The target is a MerR family transcriptional regulator from Cyanophyceae.

Target sequence: MPKLLQIGELAKQAGLSIRTLRYYDEIGLLMPSHRTEAEYRLYSEADIARLQQILSLPQLGFALKEIRQCLENPDFSLGNVINLHLARLQEQMAV

Starting binder: DKLDEIADIEKLRVEGIAARFPGSKLAKKAAKKIKRKIKKILKKYKKKGLTDPLDFLKDVLLMILKNLDKFMKALFRGDDEDFFNDDQ

Predicted structure:
């Protein structure tokens, strides 16, 4: 069985509140890949990678459209996301 | 200097990302490593006389995102030794 984290474990290691992770689940932004029979949330490595993108890309100045492309297409490479971002910035610098 | 300005902005953004993990030694070390690598890229550009701001930003963002990915994977596995060994 692949390694999975409960919500409290993920919150502690990621420096987030449990409330924040519940909210992400409720709005469909980050849903846990598994649940226990008792309905406890279980997060996979892929869920954690998605969490990193959710938290970091906006802080680095990426637009929502760029972030959605990264989150919705797992085959979309980091280079592709960066190139899209740079093209947008270059458009903004053309004054 | 535009490259200095970009480096300063990205260092602040990296600090903001690390601040989301209060009390995490791994996050503090990751932020320190990333900032040190930004300085290295900047020194490389200045030594070579390279001035293109978009080329510089591309190199910096690629490095940041690769290291953030490593940081989160280390956090998931609970094994921060691998992340520190990539400190070269």
């Amino acid at each position: 069985m692949p390694k999975l984290l409960q919500i409290g474990e993920l919150a502690k290691q990621a420096g987030l509140s449990i409330r924040t992770l519940r909210y992400y689940d409720e709005i469909g932004l980050l849903m846990p890949s598994h649940r226990t029979e008792a309905e406890y949330r279980l997060y996979s490595e892929a869920d954690i990678a998605r969490l990193q993108q959710i938290l970091s890309l906006p802080q680095l100045g990426f637009a929502l459209k760029e972030i959605r492309q990264c989150l919705e297409n797992p085959d979309f490479s980091l280079g592709n996301v960066i190139n899209l971002h740079l093209a947008r910035l270059q458009e903004q610098m053309a004054v | 200097d535009k490259l200095d300005e970009i480096a300063d902005i990205e260092k602040l953004r990296v600090e903001g990302i690390a601040a989301r993990f209060p009390g995490s030694k791994l996050a503090k070390k990751a932020a320190k490593k990333i900032k040190r690598k930004i300085k290295k890229i900047l020194k490389k550009y200045k030594k070579k006389g390279l001035t293109d701001p978009l080329d510089f930003l591309k190199d910096v963002l690629l490095m940041i995102l690769k290291n953030l990915d490593k940081f989160m994977k280390a956090l998931f596995r609970g094994d921060d030794e691998d992340f520190f060994n990539d400190d070269q």

Every structure and binding effect described here is computed, not measured.

Would the binder replacements R20N, K73A and G78E be a step backward? Yes, predicted binding worsens sharply, and the starting design remains the incumbent. Arg20, in the first helix, lies against target Gln59, while Lys73 and Gly78 only graze target Glu45 and Lys3. The variant cannot be placed reliably on the target, and these modest contacts do not explain why.

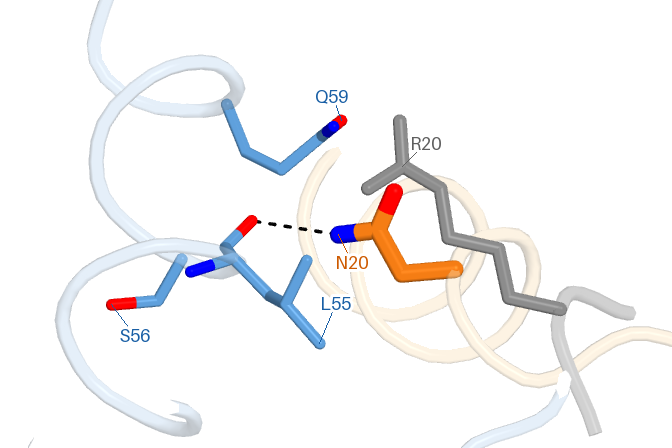
R20N beside target Leu55, Ser56 and Gln59, with the old side chain gray, the new one orange and the target's residues blue. Here and below, any dashes link polar atoms that lie close in one sampled model; the description keeps to bonds found in a majority of the models.

Would L57F, L61I and L65K strengthen the binder's grip? No, the modelled grip is far weaker, and the incumbent stays. These third-helix leucines cover a hydrophobic surface: Leu57 meets target Leu86, Leu61 meets target Ile82, and Leu65 nestles among target Leu57, Leu60, Leu78 and Ile82. No dependable binding arrangement survives. Burying a charged lysine there is the likeliest cause, though the other replacements may contribute.

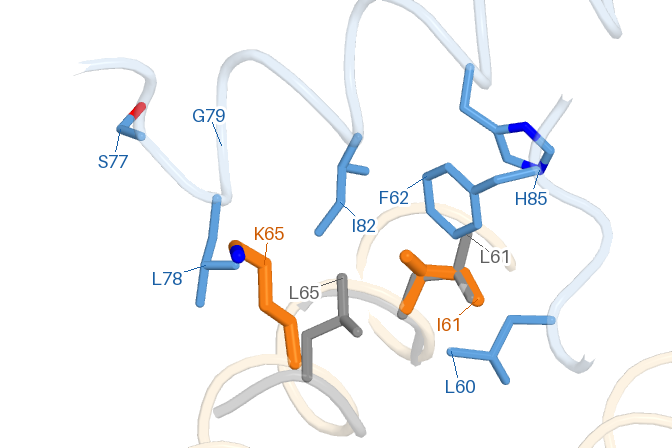
L65K and L61I overlaid on the earlier pose, near target Leu60, Phe62, Leu78 and Ile82.

Do E10Y, S24K and L75I make the binder stick better? Yes, predicted binding improves, and all three enter the incumbent. In the first helix, Glu10 only brushes target Leu60, whereas Tyr10 rests against it and hydrogen-bonds to its backbone. Position 24 makes no lasting contact either way, and Ile75 loses the leucine's contact with target Gln13. Tyrosine, with a ring for packing and a hydroxyl for bonding, is the plausible source of the gain.

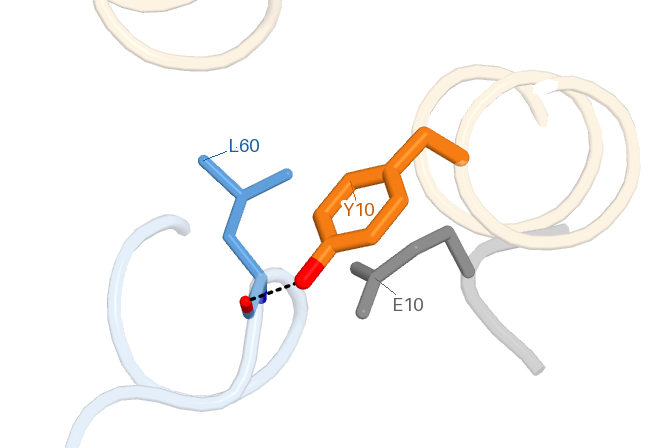
E10Y beside target Leu60.

In what direction, if any, would I17N, F21T and I64W move binding? Steeply downward in the prediction, so none is kept. Binder Ile17 touches target Ser56, Gln59 and Leu60, Phe21 reaches from a loop to target Gln52, and Ile64 also meets Leu60. The variant's position is uncertain. Asparagine and threonine offer less nonpolar surface, and tryptophan may crowd Leu60, but their effects cannot be separated.

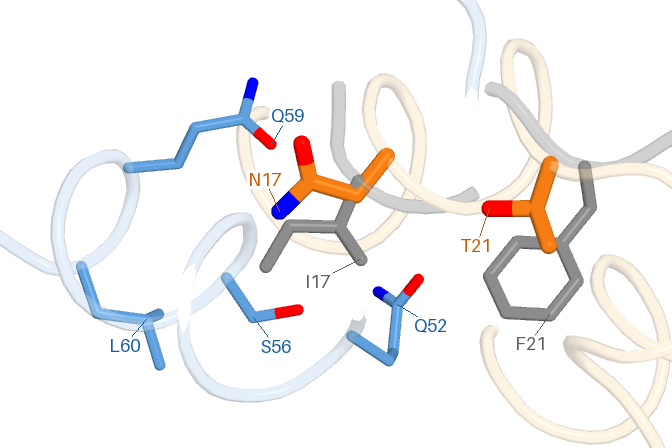
I17N and F21T superimposed on the earlier pose, with target Gln52, Ser56, Gln59 and Leu60.

Are L62I and L65V tolerated without loss of affinity? No, computed affinity falls, and the incumbent stands. Binder Ile62 keeps the contact with target Ile82. Val65, however, reaches only target Leu78, giving up target Leu57, Leu60 and Ile82. This suggests that position 65 needs leucine's length as well as its hydrophobicity.

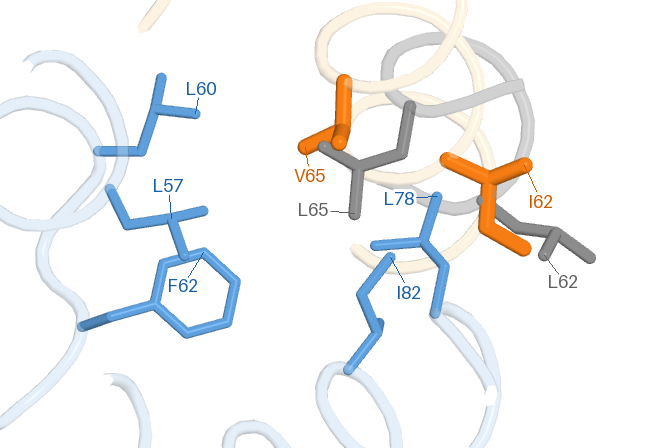
L65V and L62I among target Leu57, Leu60, Phe62, Leu78 and Ile82.

Do Y10E and E81D make this a better binder? No, it is predicted to be a much worse one, and both are dropped. Y10E removes the ring and hydroxyl that engage target Leu60, while binder Glu81, in the fourth helix, has no stable partner on the target. Losing tyrosine probably hurts. Still, the starting design binds in the model with Glu10, so that alone does not explain why this variant has no trustworthy placement.

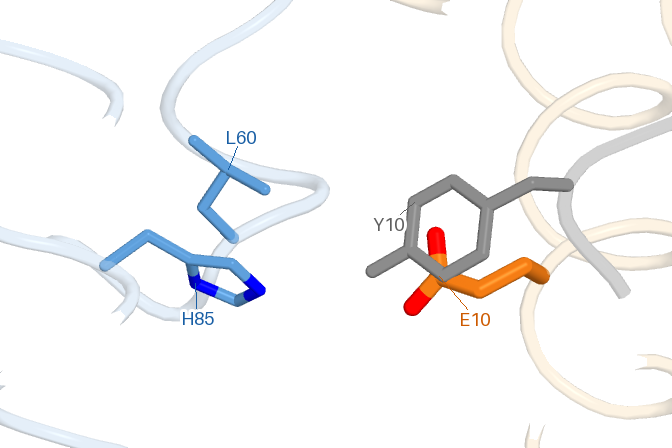
Y10E near target Leu60 and His85.

Would G16K and D86S set the binder back? No, they are a predicted step forward, and both join the incumbent. Gly16, in the first helix, scarcely reaches target Gln59, but Lys16 lays its long side chain against it. Loop position 86 stays clear of the target. Elsewhere, binder Leu62 gains target Leu78 and Arg13 loses Gln59. Lysine may help by adding contact or by steadying the helix, which glycine tends to loosen.

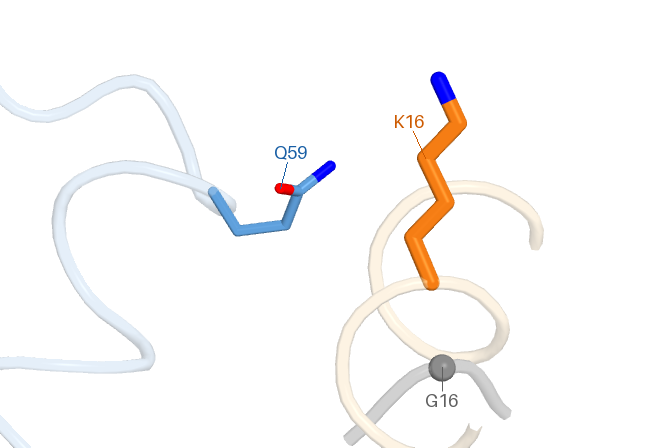
G16K beside target Gln59.

Would D69L and M72R tighten the hold on the target? Yes, modelled binding strengthens, and both are carried forward. In the third helix, Asp69 skims target Ala49 and Gln52, whereas Leu69 settles against Ala49. Arg72 keeps methionine's contacts with target Ile48 and Gln52 and adds hydrogen bonds to Gln52 and the backbone of target Gln13. A long stem with a polar tip seems to suit this mixed surface. Binder Arg20 also gains a bond to the backbone of target Gly15, although the Lys16 and Leu62 contacts from the previous trial lapse.

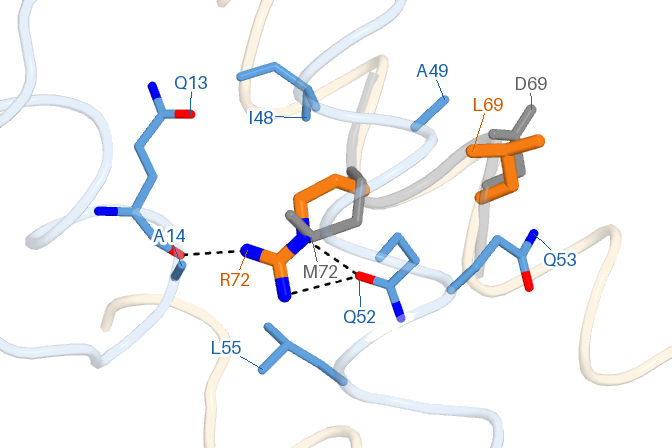
M72R and D69L near target Gln13, Ile48, Ala49 and Gln52.

Do L69D and F76K help the binder stick? No, predicted binding is far worse, and the incumbent holds. Binder Leu69 covers target Ala49. Phe76 sits among target Lys3, Leu5, Ser44, Glu45 and Ile48, with a backbone hydrogen bond to Lys3. The variant finds no convincing fit. Earlier designs manage with Asp69, so suspicion falls mainly on exchanging the well-surrounded ring for a flexible, charged chain.

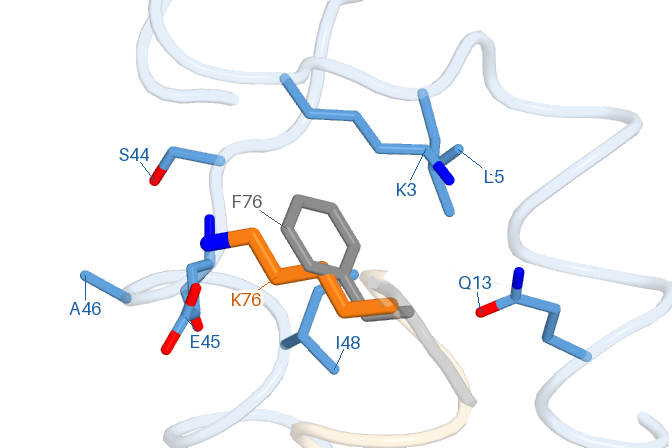
F76K overlaid on the earlier pose, among target Lys3, Leu5, Ser44, Glu45 and Ile48.

Which way, if any, would R20T and L68H shift binding? Far downward in the model, so neither is adopted. Binder Thr20 still touches target Leu55 but loses arginine's bond to target Gly15, and His68 meets target Gln53 where leucine meets Gln52. Binder Phe21 picks up Gln52, but Leu65 loses target Leu60, Leu69 loses Ala49, and Arg72 loses its bond to Gln13. Such scattered losses suggest that the third helix sits less snugly.

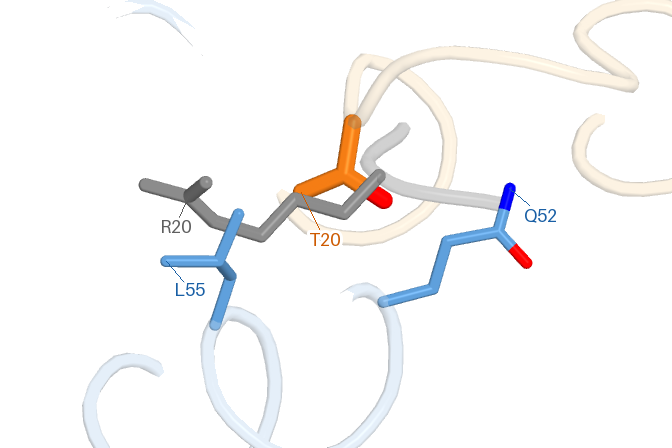
R20T with target Gln52 and Leu55, the old binder laid onto the new pose.

Can the binder take A18M, L62F and K73L without losing affinity? Yes, and predicted affinity even improves, so all three enter the incumbent. Binder Phe62 spans target Leu78 and Ile82, where leucine reaches only Ile82. Leu73 lies against target Glu45 as lysine does, and position 18 remains out of contact. Binder Arg72 gains target Ala14, while Arg20 loses Gly15 and Leu55, and Phe76 loses Ser44. Broader hydrophobic coverage may help, but no replacement is tested alone.

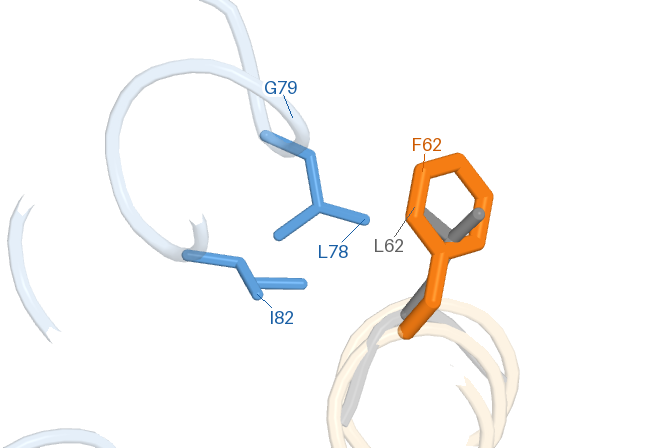
L62F near target Leu78, Gly79 and Ile82.

Do L65Q and L69R make for a better binder? No, a far worse one by prediction, and the incumbent remains. Binder Gln65 hydrogen-bonds to target Ser56 and keeps Leu60 and Leu78, but loses target Leu57, Phe62 and Ile82. Binder Arg69 still touches target Ala49, and Leu68 gains target Gln52. The new bond apparently cannot repay the lost hydrophobic packing, which fits the results with lysine and valine at position 65.

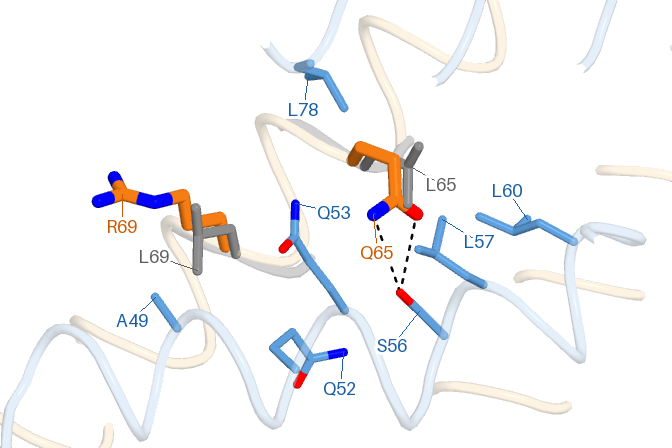
L65Q and L69R near target Ala49, Ser56, Leu57, Leu60 and Leu78.

Would F62E and I75L be a step backward? No, the prediction is more like standing still, and the incumbent is retained. Binder Glu62 keeps target Ile82 but loses Leu78. Ile75 by now rests against target Gln13, which Leu75 only grazes. Both contacts appear dispensable, casting doubt on Phe62 as the main source of the earlier gain.

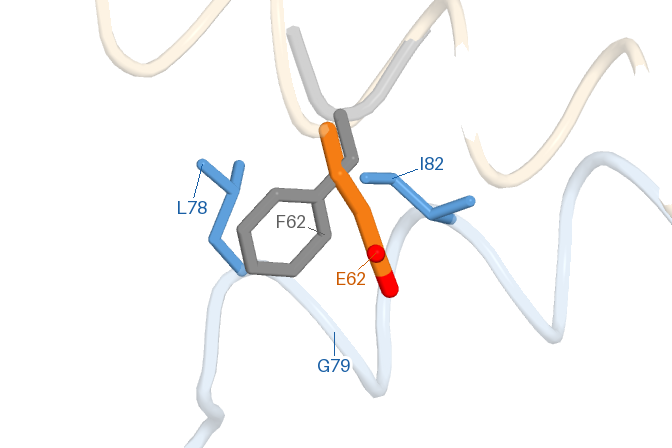
F62E near target Leu78, Gly79 and Ile82.

Would R13H and P22S firm up the grip? No, the computed grip weakens greatly, and both are discarded. Binder Arg13 lies along target Leu60 and hydrogen-bonds to its backbone, while Pro22, in a loop, touches target Gln13. The variant cannot be positioned with any certainty. Histidine may be too short to make the bond, and serine may loosen the loop.

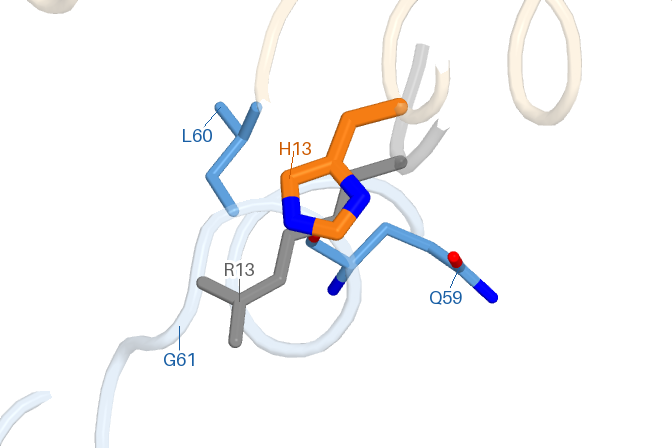
R13H beside target Gln59, Leu60 and Gly61.

Does the binder stick better with L61E and R77N? No, predicted binding is much worse, leaving the incumbent unchanged. Binder Leu61 fits against target Phe62 and Ile82, and Arg77 forms a salt bridge with target Glu45. No reliable complex emerges. Glutamate would bring charge into a hydrophobic patch and asparagine cannot form the salt bridge, so either could be responsible.

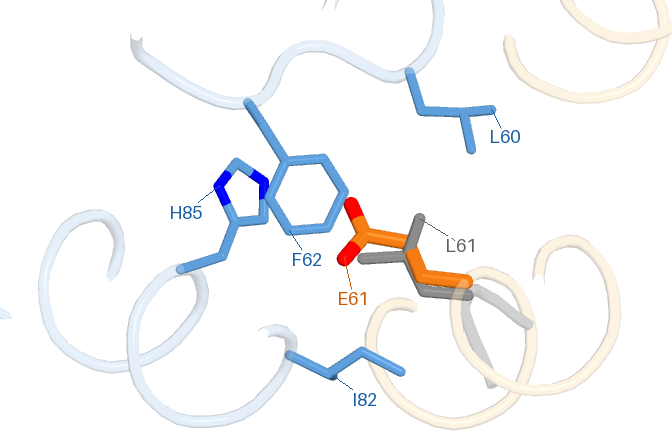
L61E superimposed on the earlier pose, with target Leu60, Phe62, Ile82 and His85.

Where, if anywhere, would L54W, L61Y and L73E move binding? Sharply downward in the prediction, and none is kept. Binder Leu54 meets target Gln90 and Met93, Leu61 meets target Phe62 and Ile82, and Leu73 meets target Glu45. The variant's placement is unresolved. The larger rings may not fit, and Glu73 would face a like charge.

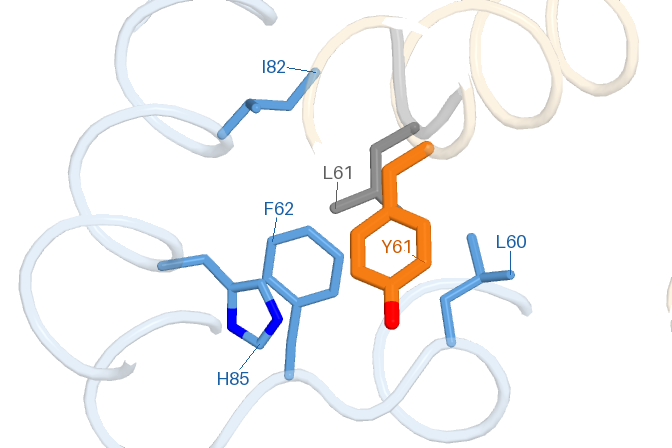
L61Y overlaid on the earlier pose, with target Leu60, Phe62, Ile82 and His85.

The best design carries E10Y, G16K, A18M, S24K, L62F, D69L, M72R, K73L, L75I and D86S. It is predicted to bind far better than the start, with a confidently modelled interface.

Final binder: DKLDEIADIYKLRVEKIMARFPGKKLAKKAAKKIKRKIKKILKKYKKKGLTDPLDFLKDVLFMILKNLLKFRLAIFRGDDEDFFNSDQ

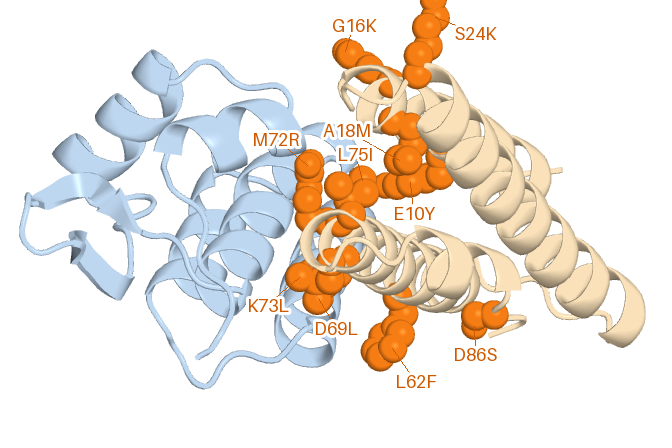
The final complex, with the target pale blue, the binder pale orange and side chains that differ from the start as orange spheres.

The predictions favor a binder whose third helix lays hydrophobic side chains along the target. Leu65 has the strongest support, filling the patch formed by target Leu57, Leu60, Phe62, Leu78 and Ile82, with binder Leu54, Leu57, Leu61 and Ile64 extending the packing. Farther along, the models favor Leu69 over target Ala49, an aromatic Phe76 by target Leu5 and Ile48, Arg72 bonding to target Gln13 and Gln52, and Arg77 pairing with target Glu45. From the first helix, Tyr10 and Arg13 both cover target Leu60 and bond to its backbone, with the nonpolar Ile17 alongside. Binder positions 62 and 75 appear more forgiving.

The predictions argue against shorter or polar side chains at binder position 65, charge at 61 or 76, larger rings at 61 or 64, and shortening Arg13 or Arg20. Because the replacements come in groups, each of these preferences is an inference.